# Side-chain changes in a minibinder against a Phytophthora protein

The target is an endonuclease/exonuclease/phosphatase domain-containing protein from Phytophthora.

Target sequence: MRYASLLATALTVAALDETLGASCHVTPLLKVMSFNLRTSIANDPCPSGCWEQRKWRTKQLVEKYQPDLIGTQEGAPDQIQFFQDQLLFASTGDCAGDCQWNERNSIFYKADRWELLETSTFALVLFIS

Starting binder, 63 residues: GPKKFDPDEIVADVLEEIPNATFIEIVVAKPRDPADLDREVYAANIYVEDSDGNTHPAIIVSQ

Modelled complex:
């Protein structure tokens, strides 16, 4: 199913790796990845769940698909630093909501290829049942 | 120059399509090399809360 608007095409993306929480969307002009990082602060057990091991699979996946932009979720500071140091992305994004664990929903981009014009963060109120 | 994106309008469009979004992070950018693309694009990184209280990611990009 596709979501569309006058300014945007809302798209359902195929999951690339459900264990890593990654999916990818490609338009003729842009390759975009959505990637839930699963915060390192959760302290998931090694070897399969811990960030110290998962980060290498994350790197392999990102390098394979070469996305222009990556929308990420649950990023802790060490995970954001990994994207900056090992994958050479710039990052944008503010703490989501209460900043409880200093988690961010960062968007990553290559600063040598992309000029960042504007960033905005909106925390919204939802109807909760 | 070419079309400019306004984050407030993007949020309105997102909420029309995904009214239960709880968080929206927006970047507006353009390629430094106009040979790649000579216009602005945006990406919206979205959290969505369903009726059971579970949170799901979504992403919307400009065409």
């Amino acid at each position: 199913m596709r979501y569309a608007s006058l300014l945007a095409t809302a798209l359902t993306v195929a999951a690339l790796d459900e264990t890593l929480g990654a999916s990818c969307h490609v338009t003729p002009l842009l390759k975009v990845m959505s990637f839930n990082l699963r915060t390192s602060i959760a302290n998931d057990p090694c070897p399969s769940g811990c960030w110290e091991q998962r980060k290498w699979r994350t790197k392999q996946l990102v390098e394979k698909y070469q996305p222009d932009l990556i929308g990420t979720q649950e990023g802790a500071p060490d995970q954001i630093q990994f994207f900056q140091d090992q994958l050479l992305f710039a990052s944008t994004g503010d703490c989501a909501g209460d900043c409880q664990w200093n988690e961010r929903n960062s968007i990553f981009y290559k600063a040598d290829r992309w000029e960042l014009l504007e960033t905005s963060t909106f925390a919204l109120v939802l109807f909760i049942s | 120059g070419p079309k400019k994106f306004d984050p407030d309008e993007i949020v309105a469009d997102v909420l029309e399509e995904i009214p239960n979004a709880t968080f929206i992070e927006i970047v507006v950018a353009k390629p430094r090399d106009p040979a790649d693309l000579d216009r602005e694009v945006y990406a919206a990184n979205i959290y969505v809360e369903d009726s059971d209280g579970n949170t799901h990611p979504a992403i919307i990009v400009s065409q």

The site is built mostly from target β-strands. The binder's first strand pairs with an edge running through target W114 to L124, using backbone hydrogen bonds. Its other two strands cover hydrophobic target residues such as L30, V32 and I107 and a polar patch around Q73, while its helix rests against target F122.

All structures here are computed, and each substitution's effect is inferred from the predicted interface rather than measured. Every mutant is made from and compared with the template, the best design so far.

## P to A at position 57

This mutant is predicted to bind better and becomes the template. In the binder's third strand, alanine rests against target Q73 just as proline does. Hydrogen bonds appear elsewhere, from binder E25 and I26 to target T119 and from binder Y47 to target E74. Proline restricts the backbone and lacks an amide hydrogen, so replacing it may let the sheet settle more comfortably.

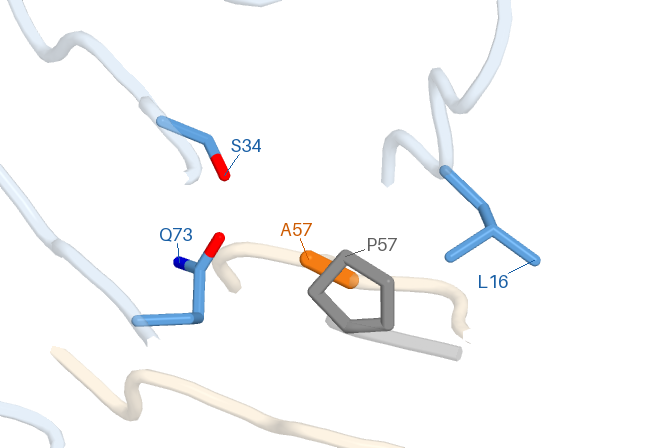
P to A at position 57 near target S34 and Q73, with the old side chain gray, the new one orange and target residues blue. Dashes in these pictures mark polar contacts in a single prediction; the discussion ignores those that don't recur across predictions.

## F to K at position 23, A to G at position 57

Predicted binding is far worse, and the template stays. In the first strand, binder F23 lies against target A96, N105 and A123; lysine instead meets target T121 and forms a salt bridge with D94. Binder G57 only grazes target Q73. The pose shifts, and binder K3 and P7 lose target E118. Lost aromatic packing and a more flexible third strand could each contribute.

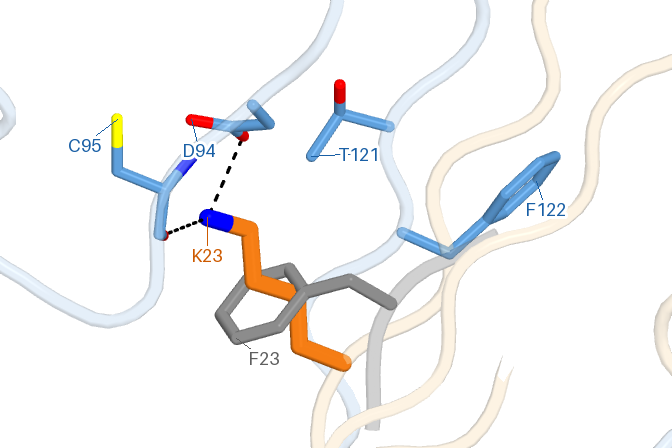
F to K at position 23 near target D94 and T121, with the old binder laid onto the new pose.

## K to H at position 30, P to V at position 31, A to E at position 35

The triple mutant is predicted to bind better, so all three substitutions carry forward. Binder K30 pairs with the backbone of target E115, whereas H30 pairs with L117 and E118. Binder V31 extends proline's contact with target W114 to E115 and L116, and loop residue E35 brushes target D112.

The strand pairing has slid by two residues, with binder T22 now bonded to target L126. Valine favors strands and may support this new register, although its effect is not isolated. Binder K3 and P7 again lose target E118, which now forms a salt bridge with binder K4.

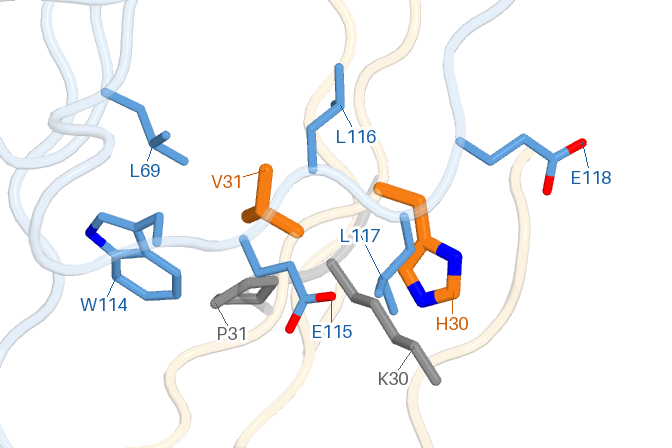
K to H at position 30 and P to V at position 31 along target W114 to E118, with the old binder laid onto the new pose.

## V to L at position 28, D to N at position 33, A to G at position 43

The prediction is essentially unchanged, and so the template stands. Binder L28 keeps valine's backbone bonds to target T119 and S120. Neutral N33 stays against target W114 but gives up the salt bridge with R113, and position 43 in the binder's second strand remains a marginal contact. That salt bridge seems dispensable, unless gains elsewhere offset it.

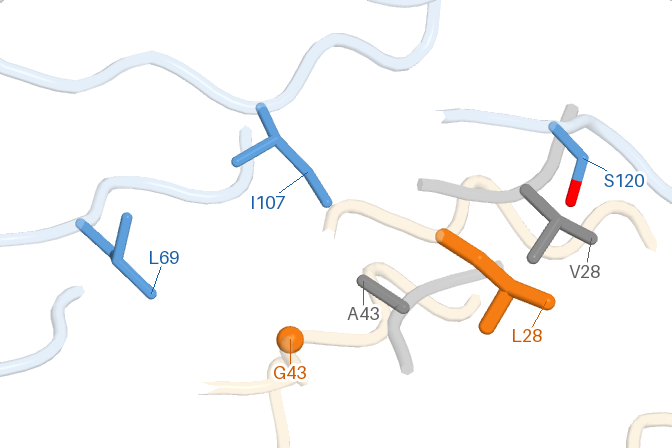
V to L at position 28 and A to G at position 43, with target L69, I107 and S120.

## V to M at position 28, P to L at position 34

Together these give better predicted binding, and both enter the template. Binder M28 makes the same backbone bonds as valine. In the loop, P34 hardly reaches target R113, while L34 hydrogen-bonds to its backbone and nestles against R113, W114 and E115. Binder E35 also gains a salt bridge with target R113. Removing proline plausibly lets the pairing extend, though methionine may contribute.

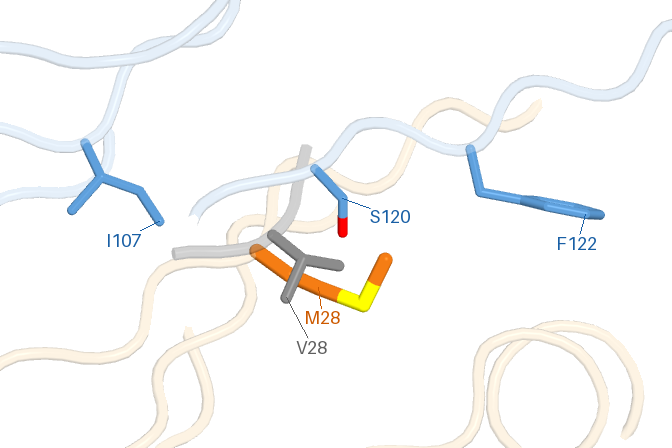
V to M at position 28, with target I107, S120 and F122.

## E to D at position 17

Predicted binding stays level, and aspartate is not kept. Binder E17, in the helix, only skims target L6, and the shorter side chain has no steady contact. There appears to be little to lose here.

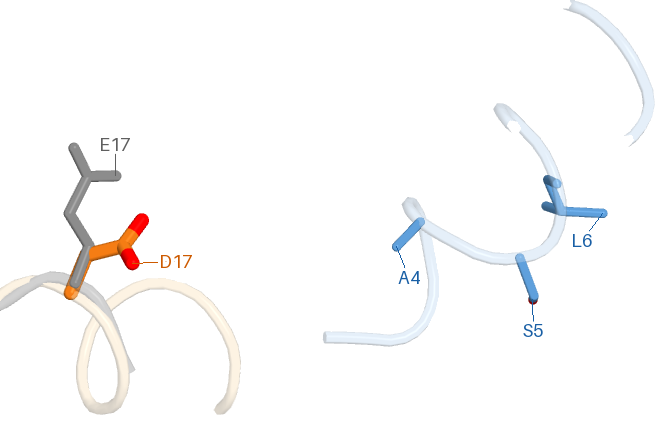
E to D at position 17 near target A4, S5 and L6.

## F to W at position 23, D to K at position 33, A to L at position 57

This combination is predicted to bind worse and is dropped. Binder W23 retains phenylalanine's contacts with target A123 and V125 but loses G97. Binder K33 puts a positive charge near target R113, whose salt bridges to binder positions 33 and 35 both disappear. Binder L57 reaches target N36 as well as Q73.

Because the earlier N33 mutant loses its bridge at no net cost, charge repulsion or extra bulk at 23 or 57 seems a likelier cause. This mutant cannot separate them.

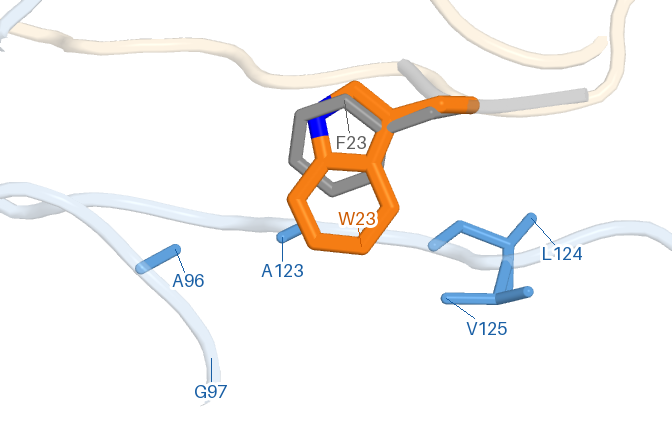
F to W at position 23, with target G97, A123 and V125.

## A to K at position 21, H to L at position 30, A to L at position 43

The mutant is expected to bind far worse, leaving the template in place. It has no reliably modelled position on the target, so new contacts cannot explain the result. In the template, binder H30 lies against target L117 and E118, while A21 lightly touches target L126 and A43 sits by target L69 and I107. Leucine might crowd the interface at 43 or disturb the pairing at 30, and lysine cannot be excluded.

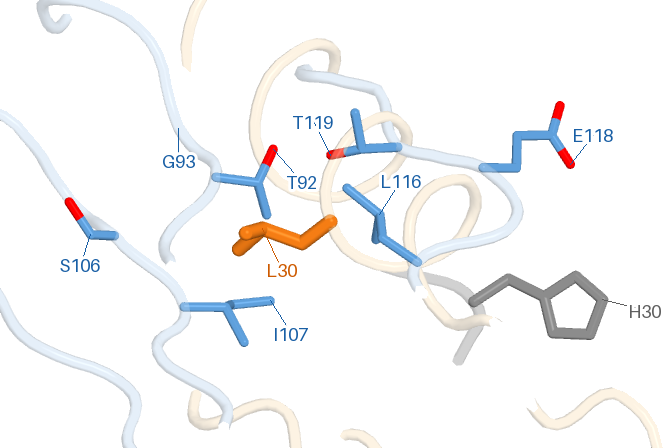
H to L at position 30 near target L116, E118 and T119, with the mutant laid onto the template's pose.

## V to M at position 31

Methionine makes little difference to predicted binding, so valine stays. The longer side chain keeps target W114 and trades E115 and L116 for L69 and Y109. This largely hydrophobic patch apparently accepts either nonpolar shape.

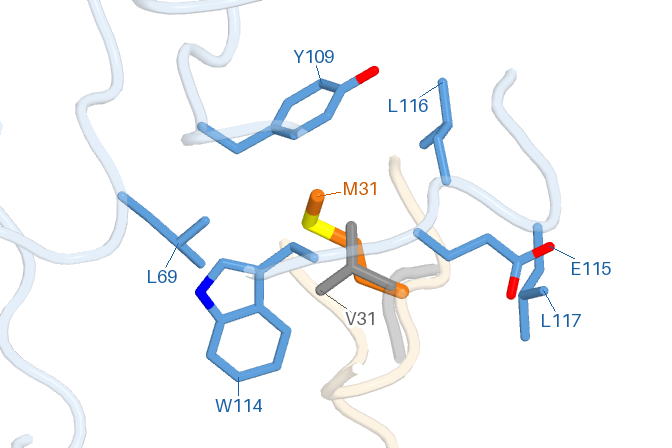
V to M at position 31, with target L69, Y109 and W114.

## E to R at position 17, I to M at position 18

This pair is predicted to bind about as well as the template and is not adopted. Binder R17 loses glutamate's faint contact with target L6, and neither residue at loop position 18 engages the target steadily. That probably explains why even a charge reversal is tolerated.

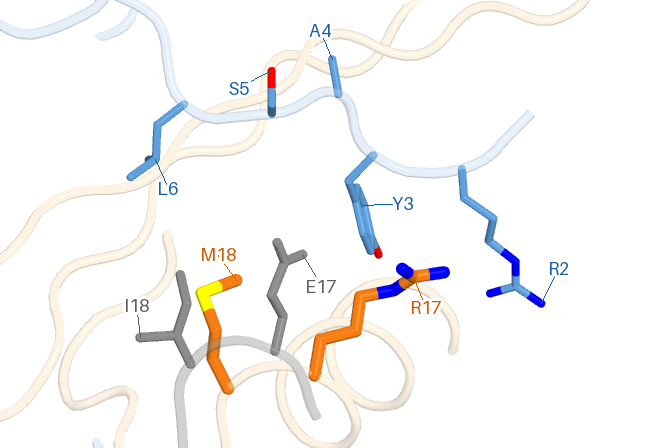
E to R at position 17 and I to M at position 18 near target R2 to L6.

## P to F at position 7

No clear change in binding is predicted, and proline remains. Both residues lean on target F122 from the binder's helix, so an aromatic partner brings no evident advantage. Unlike the prolines replaced earlier, this one lies outside the binder's strands and their adjoining loops.

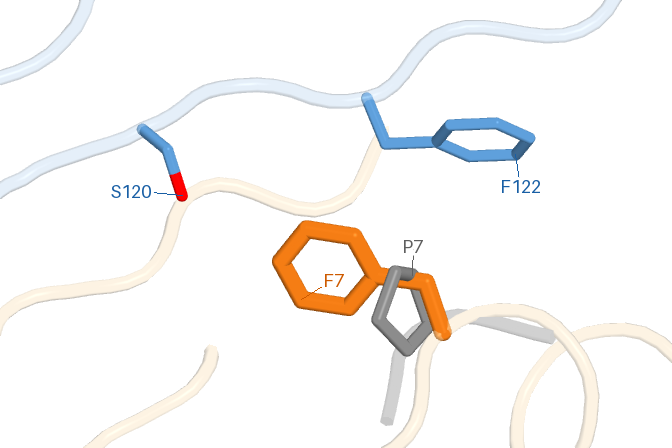
P to F at position 7, with target S120 and F122.

## E to F at position 35

Modelled binding holds steady, and the template keeps glutamate. Phenylalanine still contacts target R113 but cannot form the salt bridge. The bridge may be worth little, as is common where water competes for charged groups.

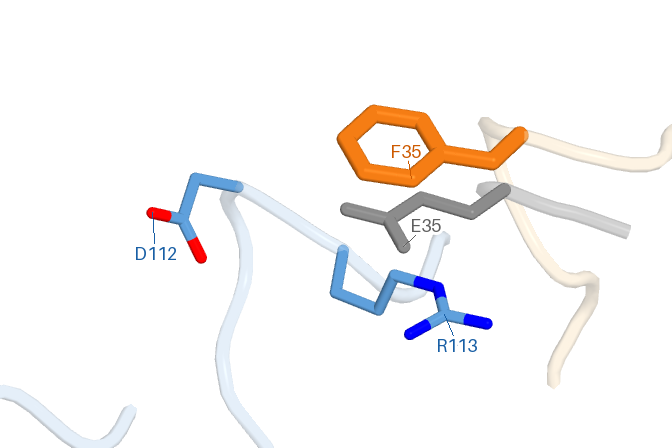
E to F at position 35 beside target D112 and R113.

## I to Y at position 18

Tyrosine leaves the prediction about the same and is set aside. Neither side chain makes a lasting target contact from this loop, so the ring presumably has nothing to grip.

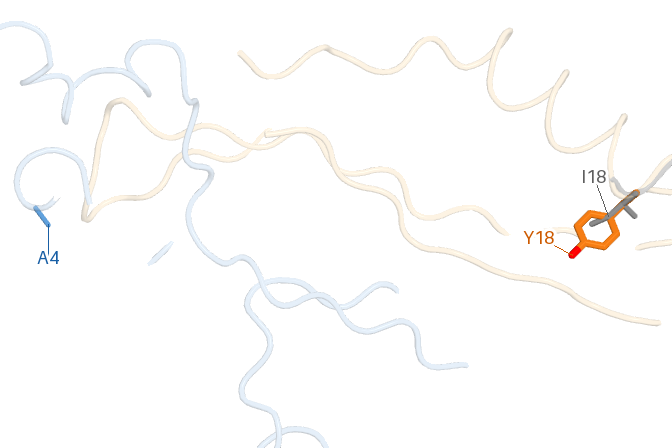
I to Y at position 18, with target A4.

## N to Q at position 20, E to S at position 35, D to E at position 52

Predicted binding is comparable to the template's, and none of the three is kept. Binder loop positions 20 and 52 lack steady target contacts before and after. Binder S35 loses the salt bridge and most contact with target R113, further suggesting that this charge pair is optional.

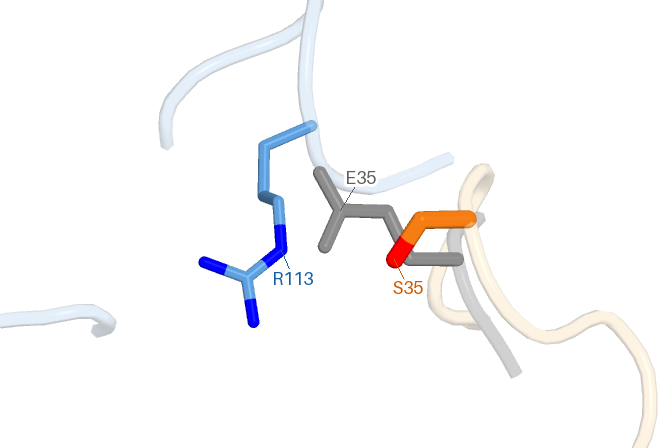
E to S at position 35 beside target R113.

## T to N at position 22

The predicted effect is negligible, so threonine stays. Both residues bond to target L126 through the backbone, an interaction that either side chain seems to permit.

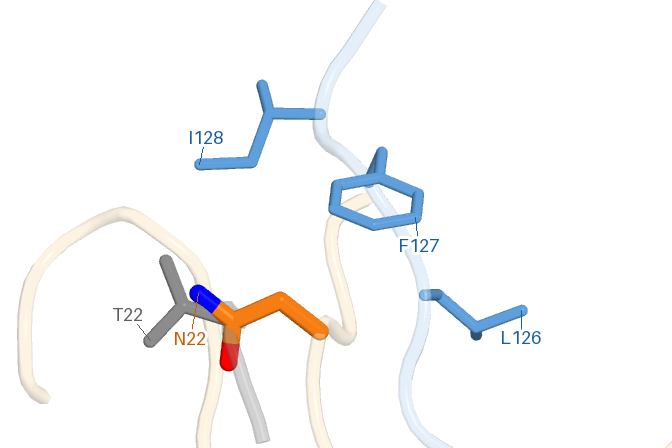
T to N at position 22, with target L126, F127 and I128.

## R to L at position 32

This mutant is predicted to bind much like the template, which retains arginine. Leucine loses the salt bridge with target E115 but preserves the backbone bond to it and the packing against L117. Those shared contacts may matter more than the charge.

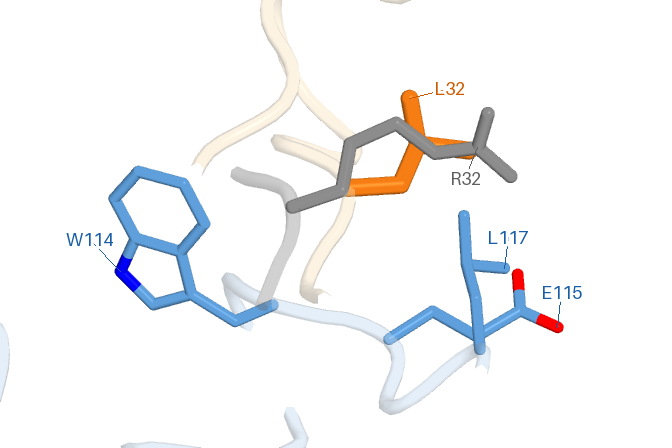
R to L at position 32, with target W114, E115 and L117.

## The final design and what the target wants

The best design is predicted to bind far better than the start, with a confidently modelled interface. Its six changed residues are M28, H30, V31, L34, E35 and A57.

Final sequence: GPKKFDPDEIVADVLEEIPNATFIEIVMAHVRDLEDLDREVYAANIYVEDSDGNTHAAIIVSQ

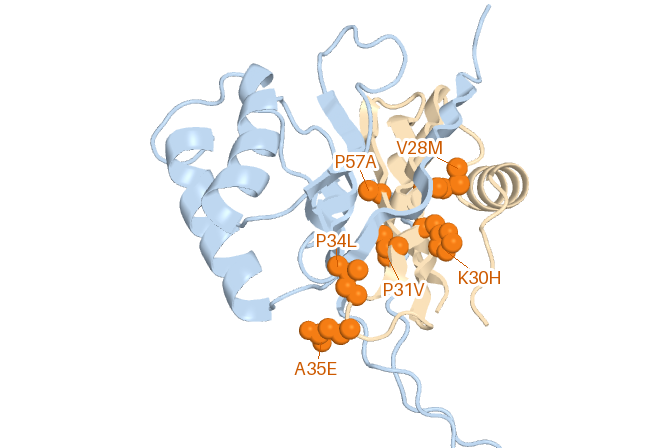
The final complex, with the target pale blue, the binder pale orange and side chains that differ from the start as orange spheres.

The predictions favor a long run of backbone pairing, from binder T22 to L34, along target L126 back to R113. They favor nonpolar residues in place of proline at binder positions 31 and 34, beside target W114, and alanine at 57, against target Q73. Only alanine's benefit is shown in isolation.

Around that pairing, the favored model places binder F23 against target A123 and V125, and H30 against L117 and E118. Hydrophobic binder residues V41, I59 and V61 cover the patch around target L30 and V32, while binder N45 and Y47 meet polar Q73; these five positions are untested. Salt bridges from binder positions 32, 33 and 35 each appear optional, and positions 17, 18, 20 and 52 tolerate the changes tried.

The predictions disfavor the combinations that replace F23, put glycine or leucine at 57, place lysine at 33, or join K21 with L30 and L43. Individual blame is unresolved, so the cautious choice is to keep F23 and H30, leave alanine at 21, 43 and 57, and avoid a positive charge at 33.